Interviewer: The target is a FaeA/PapI family transcriptional regulator from Aeromonas.

Target sequence: MTTHQRTLQTERDILVFLTTRPGPATTADVSDAFNISLYKARYHLRQLVLAGVVQELSHGRGSATYWQCCCHN

Starting nanobody, numbered sequentially: QVQLVESGGGLVQAGGSLRLSCAASGRTFSDYDFAWFRQAPGKEREFVAAVKRDGSTDYADSVKGRFTISRDNAKNTVFLQMNSLKPEDTAVYYCAAPRGVLLGGGTVDEDYWGQGTQVTVSS

Co-folded model of the target and the binder:
Amino acid sequence: MTTHQRTLQTERDILVFLTTRPGPATTADVSDAFNISLYKARYHLRQLVLAGVVQELSHGRGSATYWQCCCHN
Amino acid sequence: QVQLVESGGGLVQAGGSLRLSCAASGRTFSDYDFAWFRQAPGKEREFVAAVKRDGSTDYADSVKGRFTISRDNAKNTVFLQMNSLKPEDTAVYYCAAPRGVLLGGGTVDEDYWGQGTQVTVSS
């Protein structure tokens, strides 16, 4: 499996994680679930937003960013 | 406010090594996690490595085992040791730190970034 394929698999796994949750996840929730840094989690989550399958829910100063699947749209 | 300046880039043959430095100035260095990202022409910026305030590290799968990130709080400097370089490692390498949100994920648009340093790996 190539590095590109492993990256795509990681992003698919994150999407499944978001889909199976009862509500939005924080970046920390993804970081903990996949045992990756907050930077790595945020990178993958942003790639999913750019792909149009995840929504970023930012609440401004000092609040955690939340992420959710776009699957109910 | 944090200012980040990368250095140490250059031209190297495949299989070679380079050590990148990121000098951080402004606010307290010890309050920040740091990361390296890279961007090749025509491609999106990608995560390379991160080092937290507590010294713990994380790596992209493509560089694991070849690259080592570290920090020296006494020198306000973040390092990226790059070994076993490949042509696909060719990119502008950027140092980054979060702006205003330390945990729980701020937006990517609010990170501090350096100007970047070019790394070119010839075959």

Designer: All structures and binding changes here come from a model's predictions, with nothing measured.

Interviewer: For predicted binding, is V108I an improvement or a regression?

Designer: Neither; it performs on par. Binder Val108, in CDR3, only grazes target Arg42, and so does isoleucine. The extra carbon seems to find little to do, so the starting design remains the parent sequence.

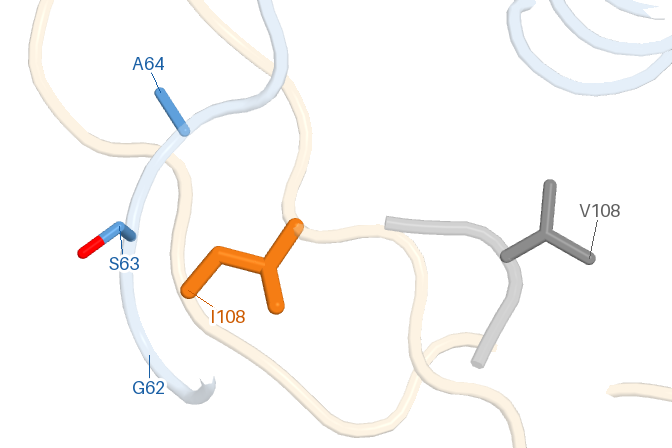
V108I near target Gly62, Ser63 and Ala64, with the old side chain gray, the new one orange and target residues blue. The close-ups each come from a single predicted structure, whose polar contacts are dashed; the text follows the consensus of the predictions, so the two can differ.

Interviewer: Quick check on D111S: gain, loss, or wash?

Designer: A predicted loss. Asp111 in CDR3 forms a salt bridge with target Arg42, and with serine the model cannot place the binder confidently. Serine is shorter and uncharged, so losing that pairing is the likely cause. We keep aspartate.

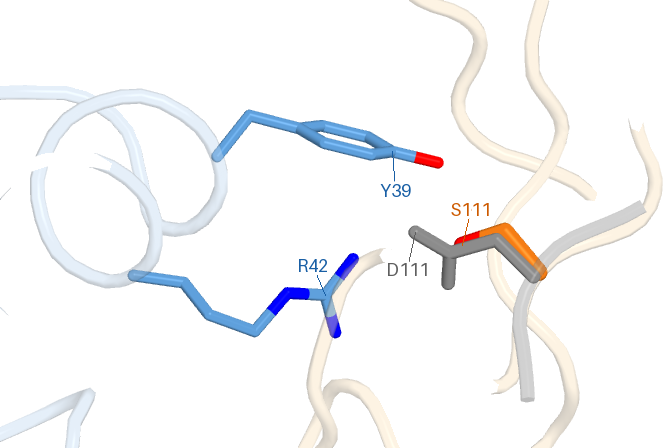
D111S on the parent's pose, with target Tyr39 and Arg42.

Interviewer: Could G104S/D109Y cost the binder some grip?

Designer: Yes, the modelled grip loosens. Within CDR3, Gly104 has no stable contact and Asp109 just brushes target Arg46. The variant has no reliable pose, and this pair alone cannot tell us which change is responsible. Neither is kept.

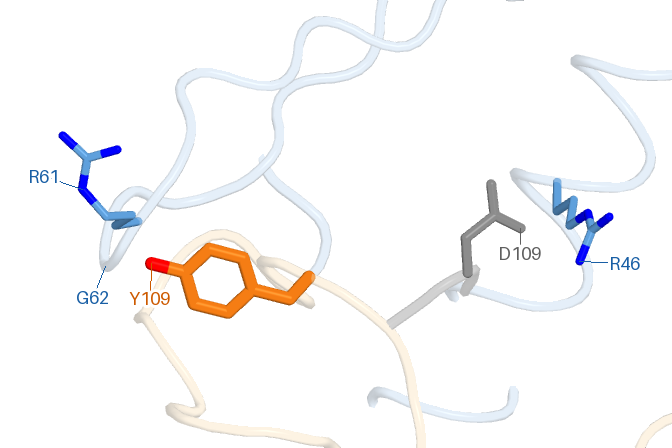
D109Y from G104S/D109Y on the parent's pose, with target Arg46, Arg61 and Gly62.

Interviewer: Up, down, or flat: binding after D109Y alone?

Designer: Down, in the prediction, so this change hurts without G104S. The placement again becomes uncertain. Although Asp109 makes little contact, a small acid plausibly suits this arginine-rich surface better than a bulky neutral ring. Aspartate stays.

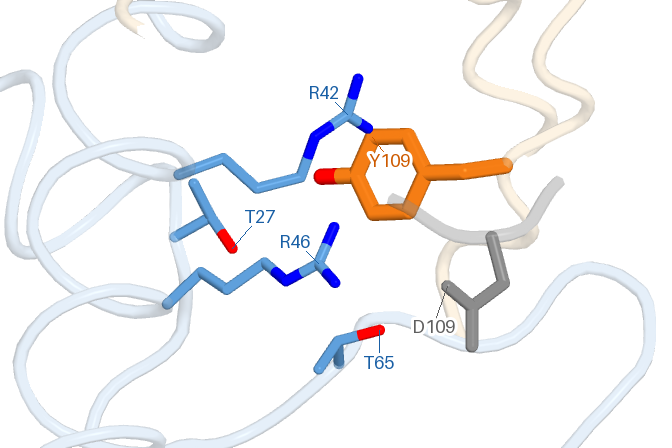
D109Y on the parent's pose, with target Thr27, Arg42, Arg46 and Thr65.

Interviewer: How does D33Y/F34L change affinity?

Designer: The model suggests it lowers it. Both CDR1 residues lightly touch target Tyr39, and their replacements leave no dependable pose. Such faint contacts explain little, and the two changes cannot be separated. The parent sequence stands.

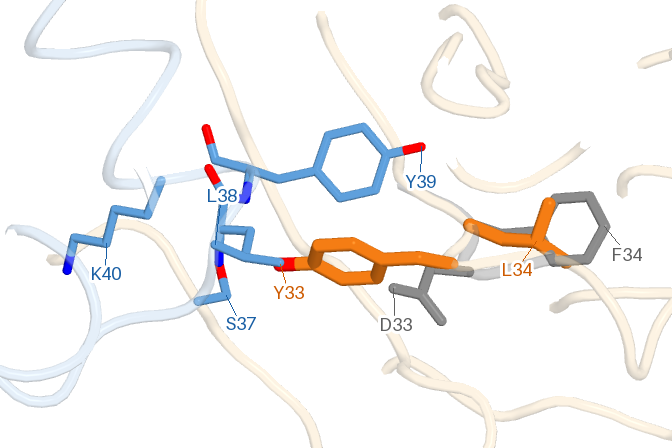
D33Y/F34L on the parent's pose, with target Ser37, Leu38, Tyr39 and Lys40.

Interviewer: Is F34G/G106R an improvement or a regression?

Designer: A predicted improvement. Position 34 gives up its faint contact with target Tyr39, while in CDR3, Arg106 brushes target Leu38 where glycine had no steady partner. Elsewhere, binder Lys52 now rests against target Ser37, and binder Asp111 hydrogen-bonds to Tyr39. The benefit may come from the loops settling differently, though neither change can claim it alone. This becomes the parent sequence.

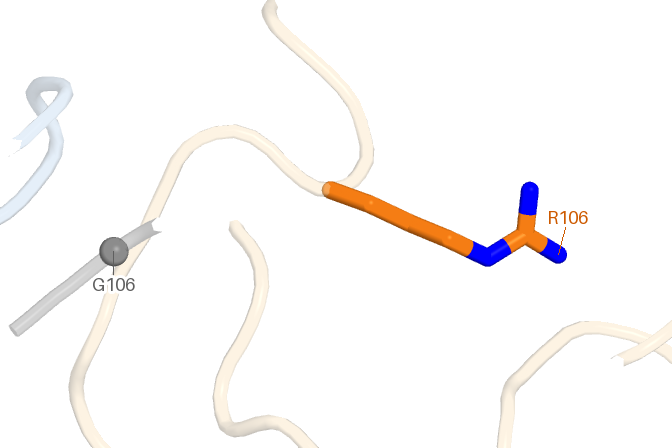
G106R from F34G/G106R, with no target residue near enough to draw.

Interviewer: And V101I: gain, loss, or wash?

Designer: A computed loss. Val101 in CDR3 has no lasting contact with the target, yet isoleucine leaves the docking uncertain. The contacts don't explain this one. Valine stays.

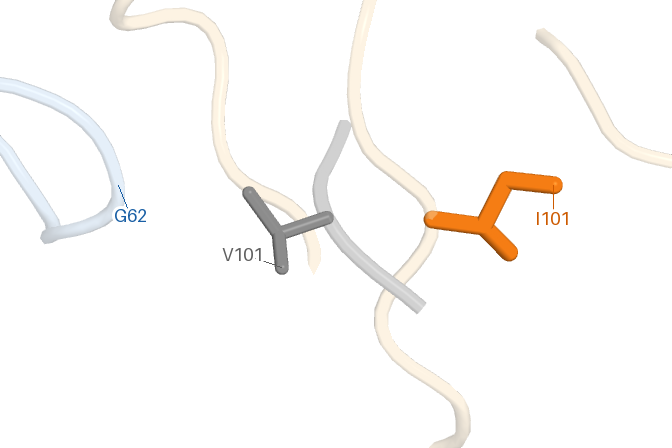
V101I on the parent's pose, with target Gly62.

Interviewer: Could R106K/D109N weaken the binder's hold?

Designer: Yes, the predicted hold weakens sharply, and no convincing pose remains. Arg106 only skims target Leu38, but in this parent Asp109 forms a salt bridge with target Arg42 and hydrogen-bonds to Thr27 and Thr65, including the latter's backbone. Lysine preserves the charge at 106, whereas asparagine removes it at 109. That makes D109N the likelier culprit, though it isn't isolated. Both are dropped.

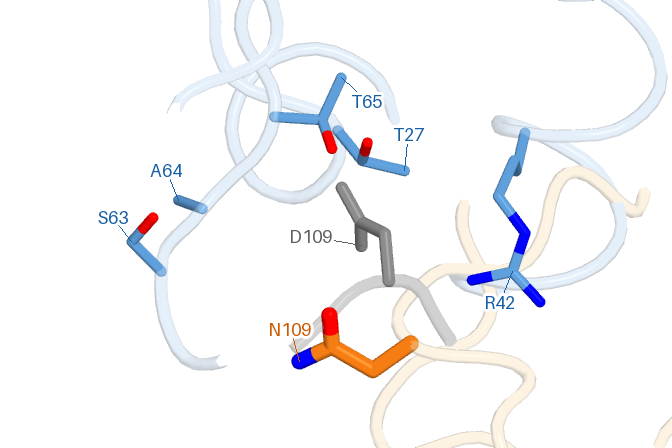
D109N from R106K/D109N on the parent's pose, with target Thr27, Arg42 and Thr65.

Interviewer: Up, down, or flat after A50G/T107S?

Designer: Far down, by the model's estimate. Ala50 in CDR2 sits against target Tyr39, and Thr107 in CDR3 grazes target Ser63. Each change removes a methyl group, and together they leave the pose unresolved. Losing the packing against Tyr39 may matter more, but either could contribute. We keep neither.

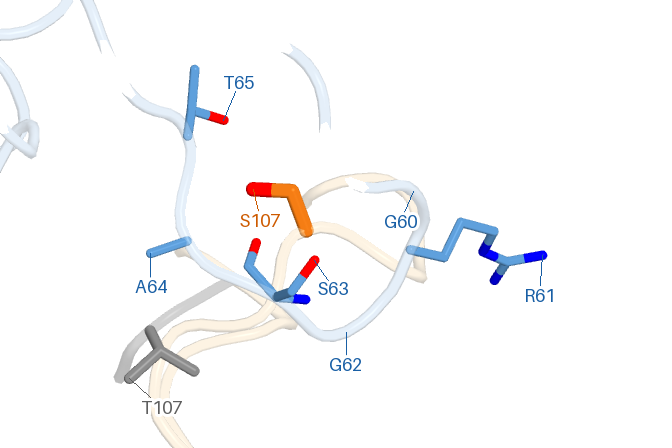
T107S from A50G/T107S on the parent's pose, with target Gly62, Ser63 and Ala64.

Interviewer: What does G34R do to affinity?

Designer: It is predicted to raise it greatly. Gly34 has no steady contact, and arginine only lightly touches target Tyr39. Meanwhile, binder Asp109 gains a backbone hydrogen bond to target Arg42. So little direct contact hardly explains so large a gain; arginine may help indirectly by positioning the binding loops. It joins the parent sequence.

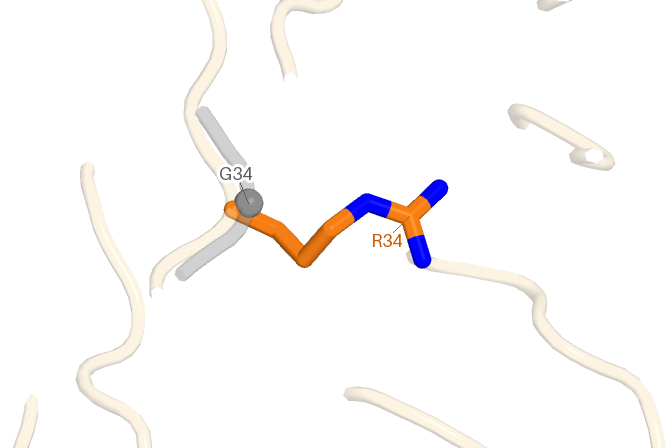
G34R, with no target residue near enough to draw.

Interviewer: Does K52S come out as an improvement or a regression?

Designer: An improvement in modelled binding. Lys52 in CDR2 lies against target Ser37, while serine makes no stable contact. Binder Asp58 gains a salt bridge with target Lys40, perhaps because a competing positive charge is gone. Two other contacts disappear: binder Ala97's backbone hydrogen bond to Tyr39, and binder Thr107's packing against Leu38. The trade is favorable overall, and Ser52 is carried forward.

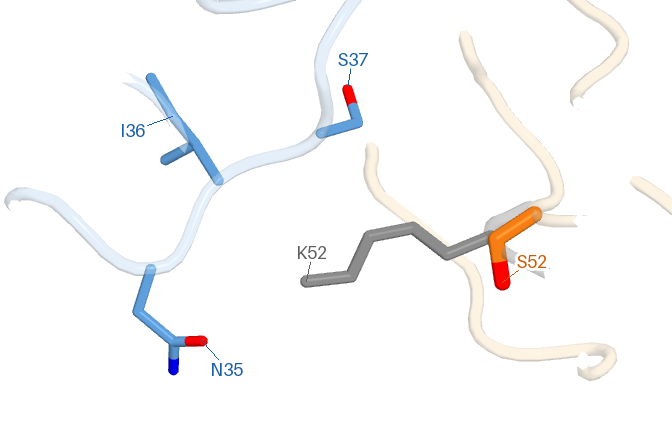
K52S, with target Asn35, Ile36 and Ser37.

Interviewer: R34F/A50L: gain, loss, or wash?

Designer: A large predicted loss, with no trustworthy pose. Arg34 grazes target Tyr39, and Ala50 packs against it. Leucine may crowd that ring, but this variant also removes the arginine that helped earlier, so the blame can't be assigned. The parent sequence is unchanged.

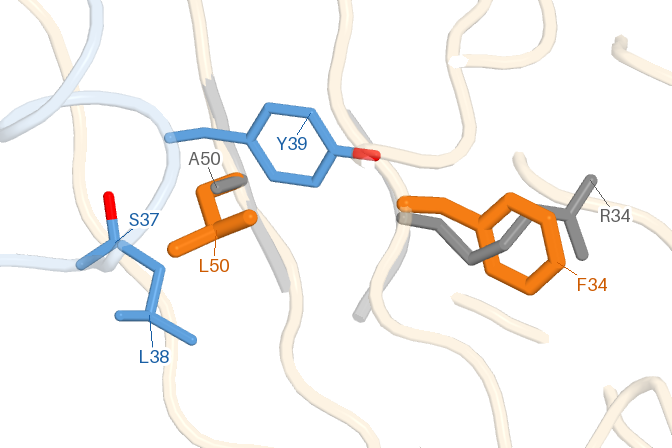
R34F/A50L on the parent's pose, with target Ser37, Leu38 and Tyr39.

Interviewer: Could R106G/D109L cost some grip?

Designer: Yes, a great deal in the prediction. By now Arg106 lies against target Ala28 and forms a salt bridge with Asp32. Asp109 pairs with target Arg42 and hydrogen-bonds to Thr27 and Thr65. Neither glycine nor leucine can supply those side-chain interactions, which probably explains why the model finds no secure placement. Both charged residues stay.

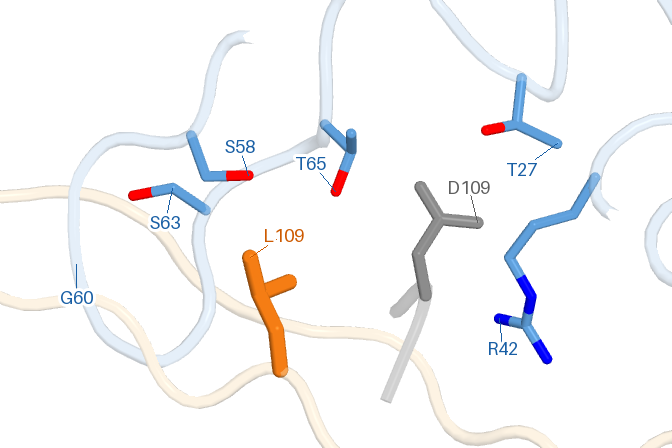
D109L from R106G/D109L on the parent's pose, with target Thr27, Arg42 and Thr65.

Interviewer: Binding after A35G: up, down, or flat?

Designer: Steeply down, as computed. Ala35 in CDR1 packs against target Tyr39, and with glycine the pose is no longer reliable. Deleting that methyl may leave a gap beside the ring or make the backbone too flexible. We retain alanine.

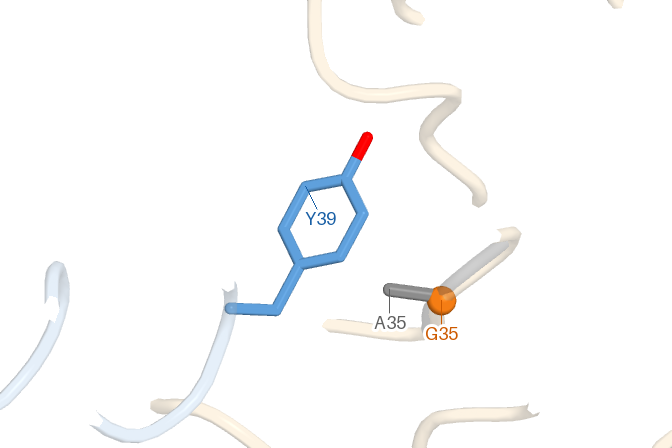
A35G on the parent's pose, with target Tyr39.

Interviewer: How does L102T affect affinity?

Designer: Predicted affinity is about unchanged. Leu102 in CDR3 rests on target Ser63 and Ala64, and threonine rests on Gly62 and Ser63 instead. This target loop seems to accept either a hydrophobic or a smaller polar partner. With nothing gained, leucine stays.

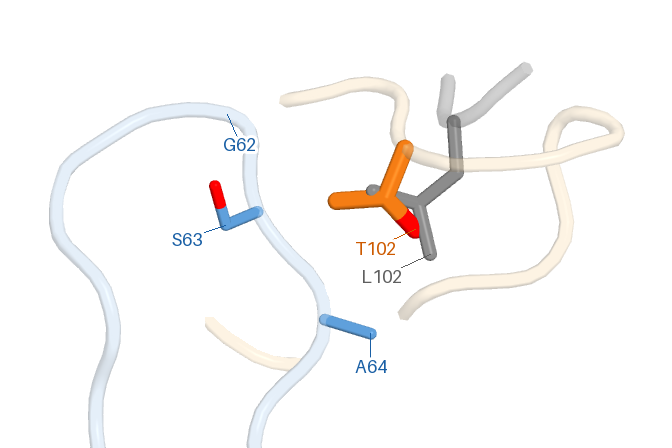
L102T, with target Gly62, Ser63 and Ala64.

Interviewer: Is R106N/D109K an improvement or a regression?

Designer: A large regression in the model, and the binder shifts position. Asn106 keeps neither of arginine's contacts with target Ala28 and Asp32. Lys109 lies against target Ser58, abandoning aspartate's network with Thr27, Arg42 and Thr65. Repulsion from Arg42 is plausible, but two salt bridges vanish together, so their shares are unknown. The variant is set aside.

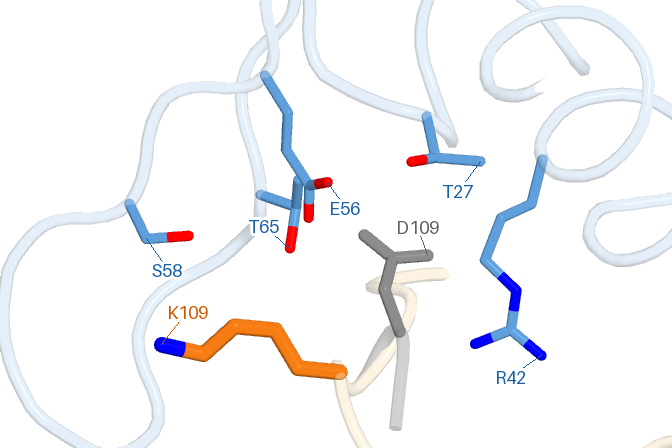
D109K from R106N/D109K, with target Thr27, Arg42, Ser58 and Thr65.

Interviewer: And A35I: gain, loss, or wash?

Designer: A heavy predicted loss. Alanine fits against target Tyr39, while the bulkier, branched isoleucine gives no well-defined pose. Since glycine also fares badly, the space seems to suit about one methyl group. Alanine stays.

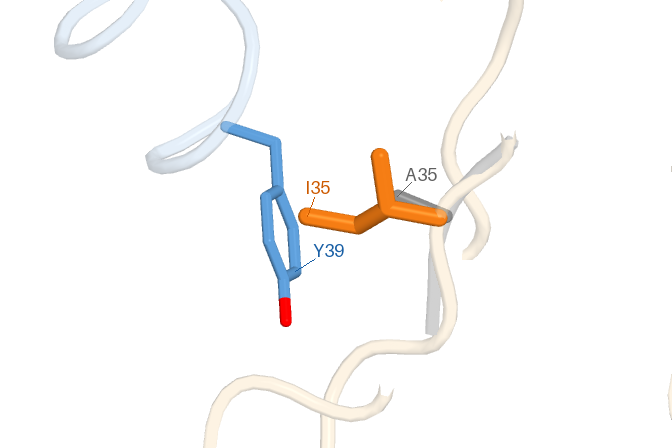
A35I on the parent's pose, with target Tyr39.

Interviewer: Which design is best overall?

Designer: The one carrying F34R/K52S/G106R. It is predicted to bind far better than the start, with moderate confidence in its interface.

Its sequence: QVQLVESGGGLVQAGGSLRLSCAASGRTFSDYDRAWFRQAPGKEREFVAAVSRDGSTDYADSVKGRFTISRDNAKNTVFLQMNSLKPEDTAVYYCAAPRGVLLGGRTVDEDYWGQGTQVTVSS

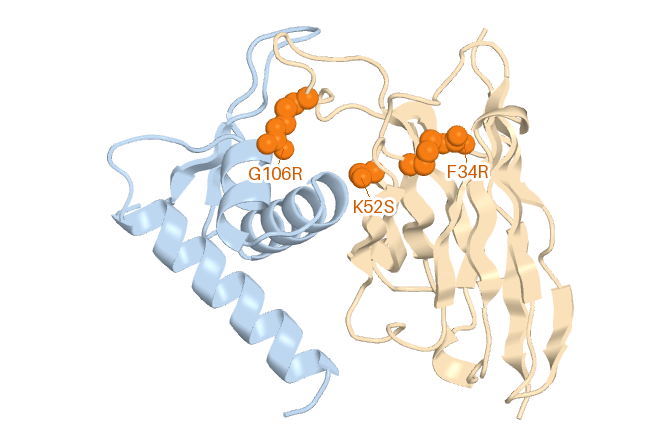
The final complex, with the target pale blue, the binder pale orange and side chains that differ from the start as orange spheres.

Interviewer: What does this target want from a binder?

Designer: The predictions favor a close fit around target Tyr39, supplied by binder Asp33, Ala35, Phe37, Phe47, Ala50, Ala96 and Pro98. The two framework phenylalanines also meet target Tyr43, though neither is varied here. Alanine is preferred at 35, and probably at 50, where the evidence comes only from paired changes.

Around that core, they favor complementary charges. Binder Asp109 and Asp111 pair with target Arg42, with Asp109 also hydrogen-bonding to Thr27 and Thr65, and Asp111 to Tyr39. Binder Asp58 pairs with Lys40, Asp61 with Arg6, and Arg106 with Asp32. Arginine at 34 and serine at 52 appear to help indirectly, while 102 and 108 tolerate the substitutions tried.

The predictions argue against shrinking or enlarging Ala35, giving up the acid at 109 or 111, and putting isoleucine at 101.